Client: What surface of the target does this nanobody cover?

Consultant: Exposed strands and the helices beside them, on a NIPSNAP family protein from an Acidimicrobiia bacterium. The structures are computed rather than measured, as is every verdict on whether binding rises, falls or holds.

Client: Here is the target: MTAQLRIYDIEEGKLEEFARLVSDHVIPPRLQYGFEIVGTWTIPANNQYCWIVSYEGPLSWEEAVERYYNSPERRNIAFDPDKYITKADLRQLEPI

And the starting binder: QVQLQESGGGLVQAGGSLRLSCAASGGLSDLAVIAWFRQAPGKAREFAAGINTITGRIDYEDSVKGRFTISRDNAKNTMYLQMNSLKPEDTAVYYCAAETTISRARGIRLQKYDYWGKGTQVTVSS

Predicted structure:
Amino acid sequence: MTAQLRIYDIEEGKLEEFARLVSDHVIPPRLQYGFEIVGTWTIPANNQYCWIVSYEGPLSWEEAVERYYNSPERRNIAFDPDKYITKADLRQLEPI
Amino acid sequence: QVQLQESGGGLVQAGGSLRLSCAASGGLSDLAVIAWFRQAPGKAREFAAGINTITGRIDYEDSVKGRFTISRDNAKNTMYLQMNSLKPEDTAVYYCAAETTISRARGIRLQKYDYWGKGTQVTVSS
């Protein structure tokens, strides 16, 4: 199982809107392309959105990511993430 | 721990094309930003092109806009720089660089890049 922690700082005043956009437009295509969503959180004190995505399907993580980012669903996403995400930090997760 | 290795450099005549590759051991999908820098003899290293892997935003240095194209293939853990209409001024060592964090305020070109390749020479003759 491969899992990745994603921590985003969000444009001021946009945290709840961003969380809704992710739920509506990002999570369904992630699931469609074989990813699992371990969880989603906001950290309101920091104006941050945090989520953990994992994969345990027949492809490698890299192949699954490639298929997702080249998919019509991701390429035609109904909002521009760059208007919301002011900082992003990616962390590979190791199981205990 | 990401290791970057460039390939595809060489000698080409002005007006020609080259494609550079940057292989990222440990995976491209773990990087928030990946970029090409170049360093001409006697000059400071300068940004050429880069991509925010999370949002898809791409930035190019003005002197290469319209001639260079950055792209990636996550399945192969490789970033590419397609260089067309090459000029003698493009002669430089080209470096791949990357980082796991990106800040929009700094933009792609001013990120703190902690991971660097050893570079590949591109020489454009008249």

Where do they meet?

Consultant: Numbering each chain sequentially, the binder's CDR3 pairs backbone to backbone with the target strand from T86 to L90. CDR1 lies by target Q4 and W61, CDR2 by Y8 and D82, and the framework by E66. We compare each mutant with the baseline, the best design so far.

Client: Summarise the predicted consequence of the binder swap S29G.

Consultant: Reduced binding. In CDR1, S29 hydrogen-bonds to target W61 and rests against V65. Glycine keeps the backbone bond to target Q4 but loses both helix contacts, so the small polar side chain appears useful. The baseline stays.

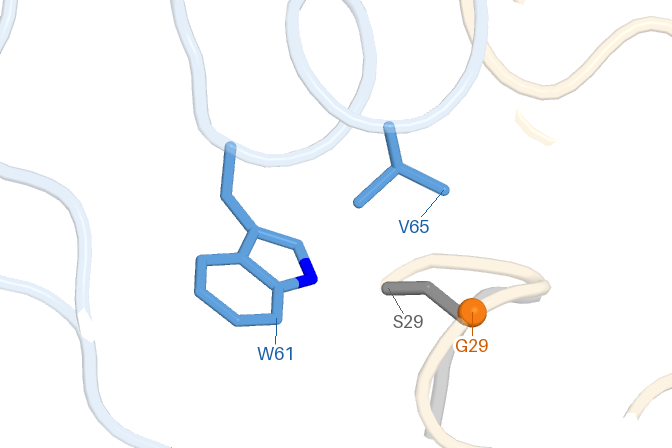
S29G beside target W61 and V65, with the old side chain gray, the new one orange and target residues blue. Here and below, any dashes link polar atoms that lie close in one sampled model; the text counts only contacts that most of the models share.

Client: Does T101P with A105I enhance predicted binding?

Consultant: No, it reduces it sharply, and neither is kept. In CDR3, T101 touches target K87 and hydrogen-bonds to D89, while A105 only grazes T86. The mutant cannot be placed reliably, so its contacts are unknown. Proline may disrupt the strand pairing, but the swaps can't be separated.

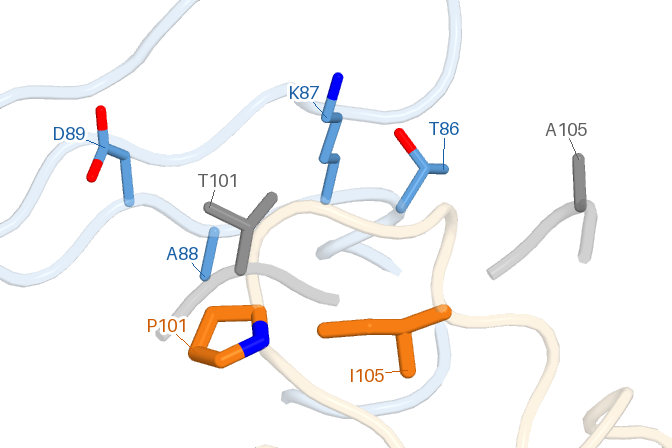
T101P and A105I with target T86, K87, A88 and D89.

Client: True or false: with T101V and I102L, predicted binding falls below the baseline.

Consultant: True, so both are dropped. Valine lies against target K87 and D89 but has no hydroxyl to bond with D89. L102 keeps the backbone bond to target A88, while binder I54 loses touch with Y8. The missing hydroxyl is a plausible cause, though not an isolated one.

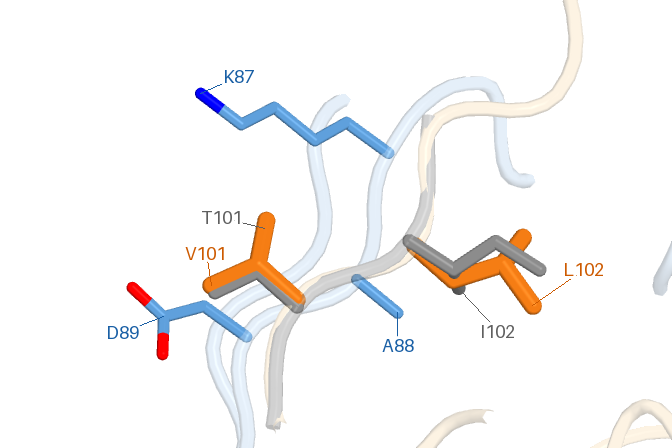
T101V and I102L with target K87, A88 and D89.

Client: Is G27R with S103T bad news for predicted binding?

Consultant: No, it's good news, and this becomes the baseline. G27 in CDR1 has no lasting contact, whereas arginine reaches across target W61, E62 and Q92 and hydrogen-bonds to the A3 backbone. A long, positive side chain should suit that aromatic and acidic patch. In CDR3, T103 sits more firmly against target K87 than serine, and binder R104 now leans on D82, so the credit may be shared.

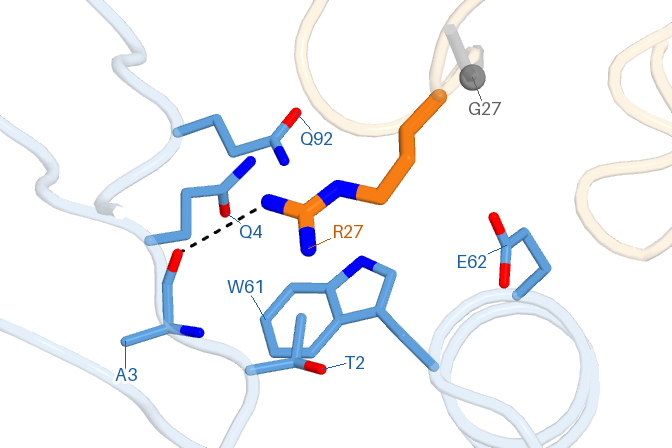
G27R among target T2, A3, Q4, W61, E62 and Q92.

Client: Does I54V make this a weaker binder in the predictions?

Consultant: Not weaker; stronger, in fact, and it joins the baseline. Both residues at this CDR2 position nestle against target Y8, A88 and L90, with a backbone bond to R74. Elsewhere, binder R57 meets target D82, and R27 loses its bond to A3. Perhaps valine fits this hydrophobic patch more easily, but its own contacts don't explain the gain.

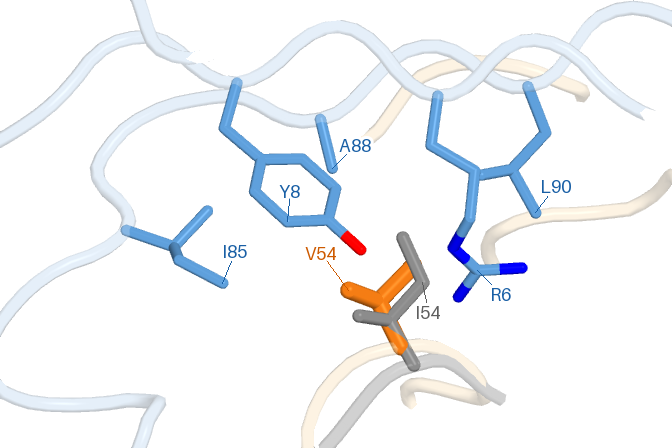
I54V among target R6, Y8, I85, A88 and L90.

Client: Would you expect A32G with R57N to help the binder engage?

Consultant: No, it should hinder engagement badly, so the baseline stands. A32 in CDR1 presses on target L90, and R57 in CDR2 forms a salt bridge with D82. Their replacements hardly reach those partners, and nearby contacts rearrange, with binder V54 bonding to target Y69 instead of R74. Either swap could be responsible.

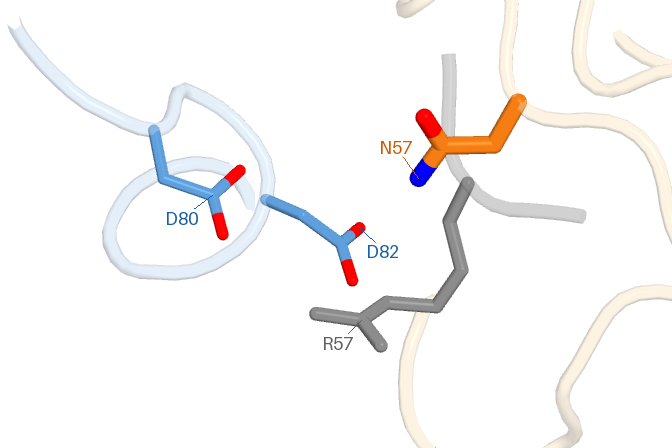
R57N near target D80 and D82.

Client: What is the predicted consequence of R27G with R104K?

Consultant: Greatly reduced binding, and neither is kept. Glycine gives up the contacts with target W61, E62 and Q92. In CDR3, lysine preserves arginine's salt bridge to target E11 and its bonds to the D82 and T86 backbones, losing only the one to K83. That makes position 27 the likelier cause.

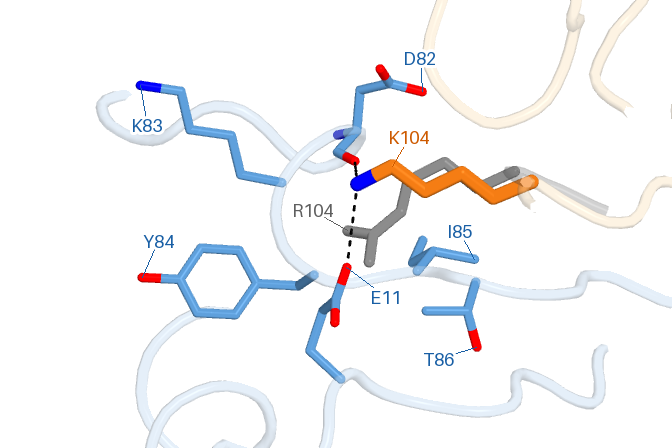
R104K with target E11, D82, K83, Y84, I85 and T86.

Client: Does L31F with T103S enhance predicted binding?

Consultant: Yes, it does, giving a new baseline. F31 in CDR1 only brushes target L90, as leucine does, and S103 loosens the contact with K87. Binder S29 also slips off target V65, and R104 loses its bond to K83. The contacts don't account for this improvement.

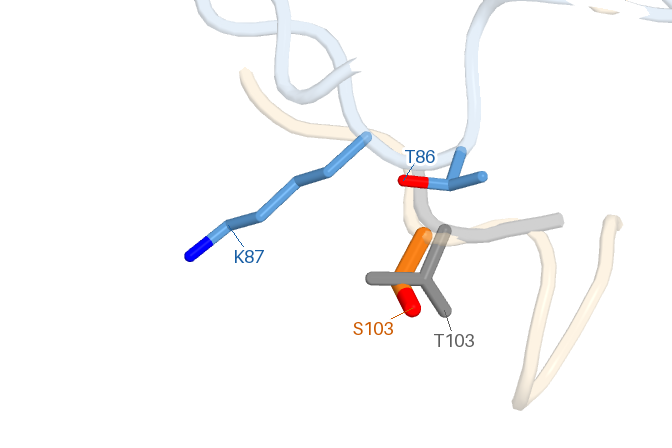
T103S beside target T86 and K87.

Client: True or false: R27N with R57Y is predicted to bind less well than the baseline.

Consultant: True, far less well, so we discard it. Asparagine touches target E62 but no longer W61 or Q92, and tyrosine scarcely meets D82, which R57 lies against. Binder S29 gains a bond to E62, while D30 loses its bond to Q4. Both swaps remove positive charge near an acidic residue, which may contribute.

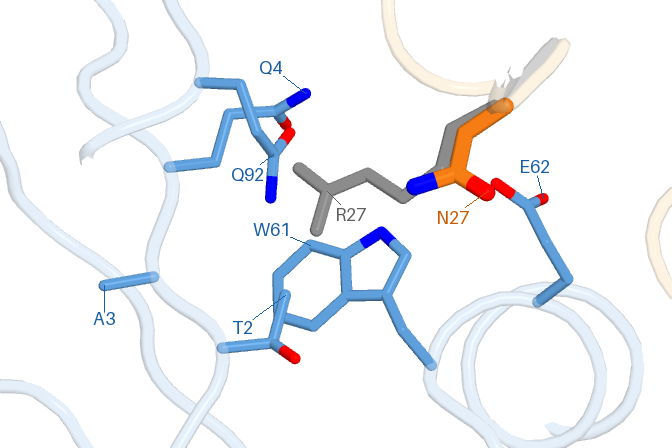
R27N among target T2, A3, Q4, W61, E62 and Q92.

Client: Is D30L bad news in the predictions?

Consultant: No, neither good nor bad, and the baseline keeps D30. Leucine trades this CDR1 residue's hydrogen bond to target Q4 for glancing contact with Q4, L90 and Q92. Binder R27 leaves Q92, gaining a bond to T2 and a salt bridge with E62. The Q4 bond seems dispensable, or is compensated.

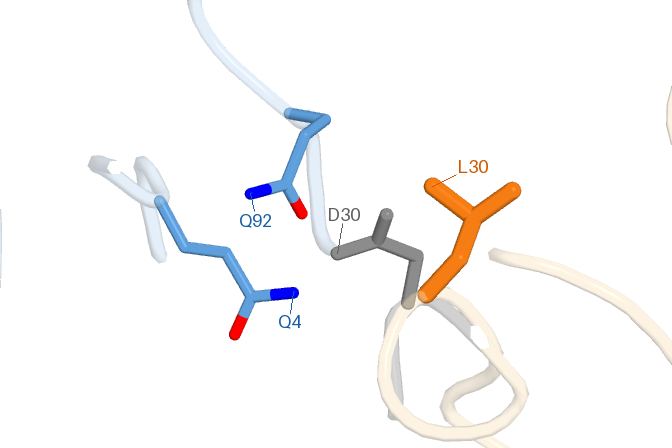
D30L beside target Q4 and Q92.

Client: Does V54A weaken the modelled binding?

Consultant: Yes, it is predicted to be a weaker binder, so valine stays. Alanine only skims the patch where valine meets target Y8, A88 and L90, and the backbone bond to R74 goes. Since isoleucine also trails valine, this site seems to want an intermediate size.

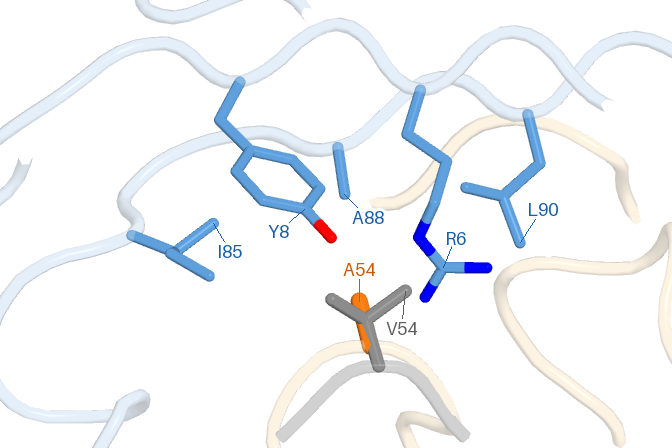
V54A among target R6, Y8, I85, A88 and L90.

Client: Would you expect V54P with T55V to help?

Consultant: No, it should hinder engagement severely, and both are dropped. Proline retains target A88 and the R74 bond but loses Y8 and L90. V55 touches target P81, D82 and I85 as threonine does, yet cannot hydrogen-bond to D82. Binder R57 also leaves D82, though I102 gains contact with A88. Lost hydrophobic and polar contacts could both matter.

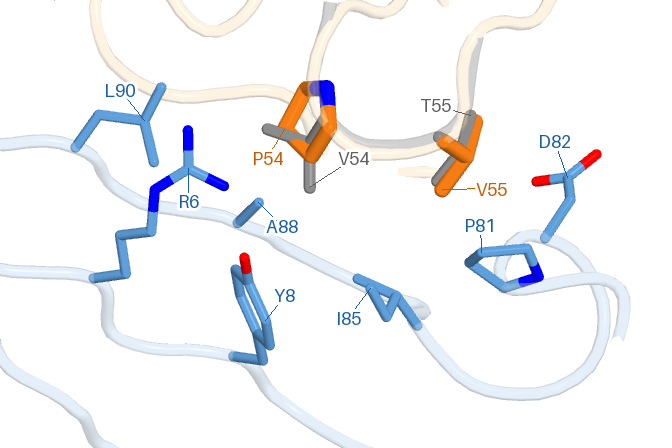
V54P and T55V with target R6, Y8, P81, D82, I85, A88 and L90.

Client: Summarise the prediction for E99D with R104K.

Consultant: Enhanced binding, and both enter the baseline. Neither acid at CDR3 position 99 holds a steady target contact. Lysine moves the salt bridge from target E11 to D82 while keeping the backbone bonds, and binder S103 settles against K87. Neither swap can take sole credit, but lysine's success here supports blaming R27G for the earlier pair's loss.

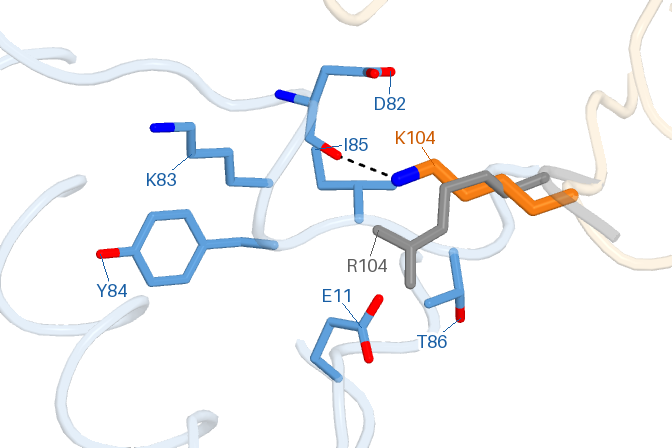
R104K with target E11, D82, K83, Y84, I85 and T86.

Client: Does R27S with S29R enhance predicted binding?

Consultant: No, it reduces it greatly, so the baseline holds. S27 keeps target E62 but loses W61 and Q92. R29 lies against V65 and Y69, without serine's bonds to Q4 and W61. Binder D30 picks up a bond to W61, but V54 loses target R74 and N74 loses V65. Arginine at 29 apparently can't stand in for arginine at 27.

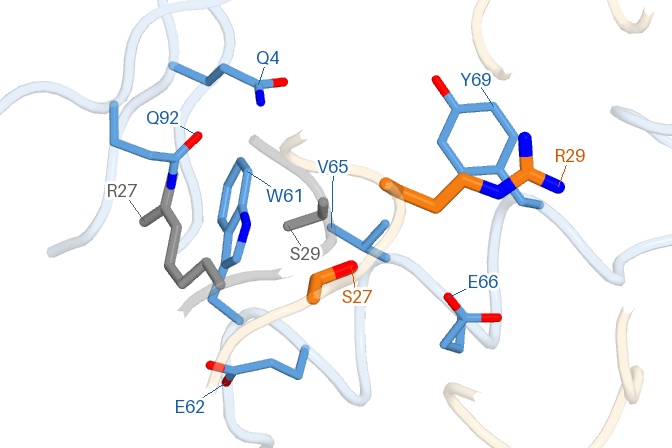
S29R and R27S with target Q4, W61, E62, V65, E66, Y69 and Q92.

Client: True or false: F31I with T101V lowers predicted binding.

Consultant: True, by a wide margin, and neither is kept. Position 31 remains at the fringe of target L90. Valine again touches K87 and D89 without the hydrogen bond, despite added contact from binder I102 to A88 and K104 to D82. Both T101V mutants fare worse, which implicates the hydroxyl, although each carries another swap.

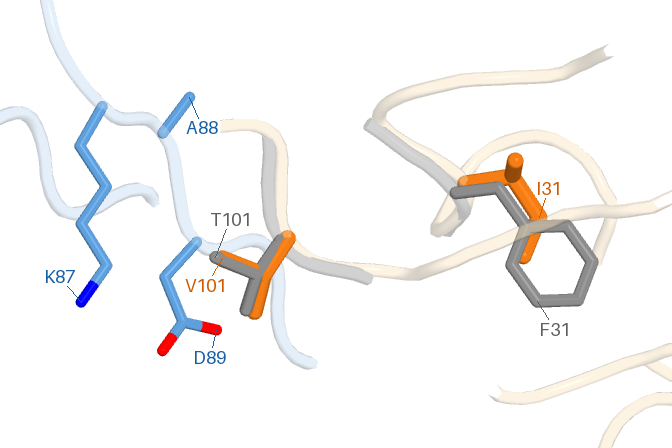
T101V and F31I with target K87, A88 and D89.

Client: Is R27D with F31Y bad news for predicted binding?

Consultant: Yes, very bad news, so the baseline is unchanged. Aspartate puts negative charge beside target E62 and loses W61 and Q92, while binder D30 loses its bond to Q4. Tyrosine, like phenylalanine, hardly meets L90. Repulsion and lost reach at 27 are the likelier explanation.

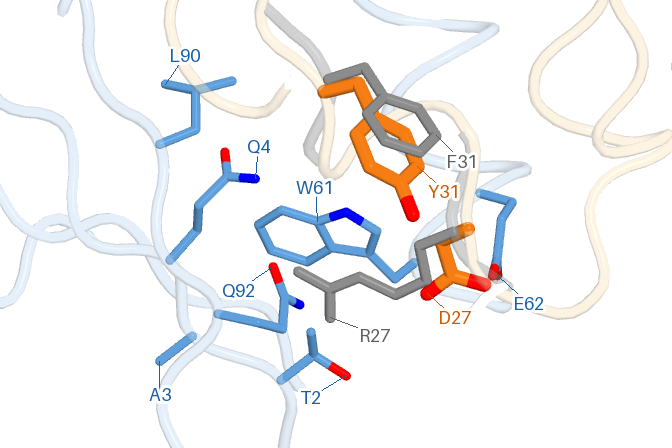
R27D and F31Y with target T2, A3, Q4, W61, E62, L90 and Q92.

Client: Which design comes out best overall?

Consultant: The one carrying G27R, L31F, I54V, E99D and R104K. It has a confidently modelled interface and is predicted to bind far better than the start: QVQLQESGGGLVQAGGSLRLSCAASGRLSDFAVIAWFRQAPGKAREFAAGINTVTGRIDYEDSVKGRFTISRDNAKNTMYLQMNSLKPEDTAVYYCAADTTISKARGIRLQKYDYWGKGTQVTVSS

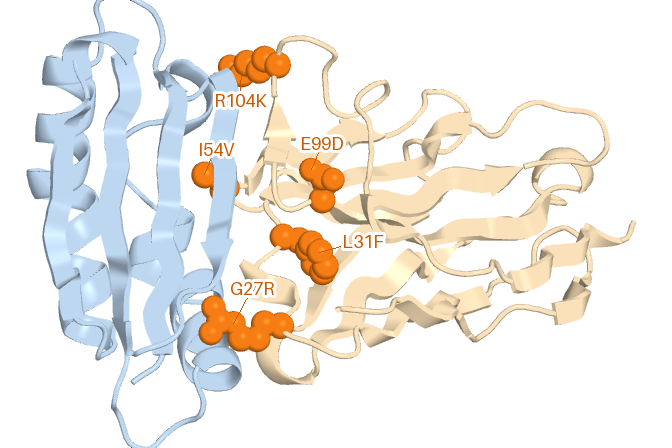
The final complex, with the target pale blue, the binder pale orange and side chains that differ from the start as orange spheres.

Client: So what does this target want from a binder?

Consultant: The predictions favor a CDR3 paired with target T86, A88 and L90, with threonine at binder 101 bonding to D89 and a positive side chain at 104 near D82. In CDR1, they favor arginine at 27 across target W61, E62 and Q92, serine at 29 bonding to W61, and alanine at 32 against L90. In CDR2, they favor valine at 54 against target Y8, A88 and L90, with T55 and R57 attending to D82. Binder N74 and A75 contact target E66 but are untested. Position 30 tolerates leucine, and F31 and D99 accompany gains without clear contacts.

They disfavor glycine at 29 and alanine at 54. On the evidence of paired swaps, they also argue against short or acidic residues at 27, proline at 54 or 101, and removing the hydroxyls or positive charge that face target D82 and D89.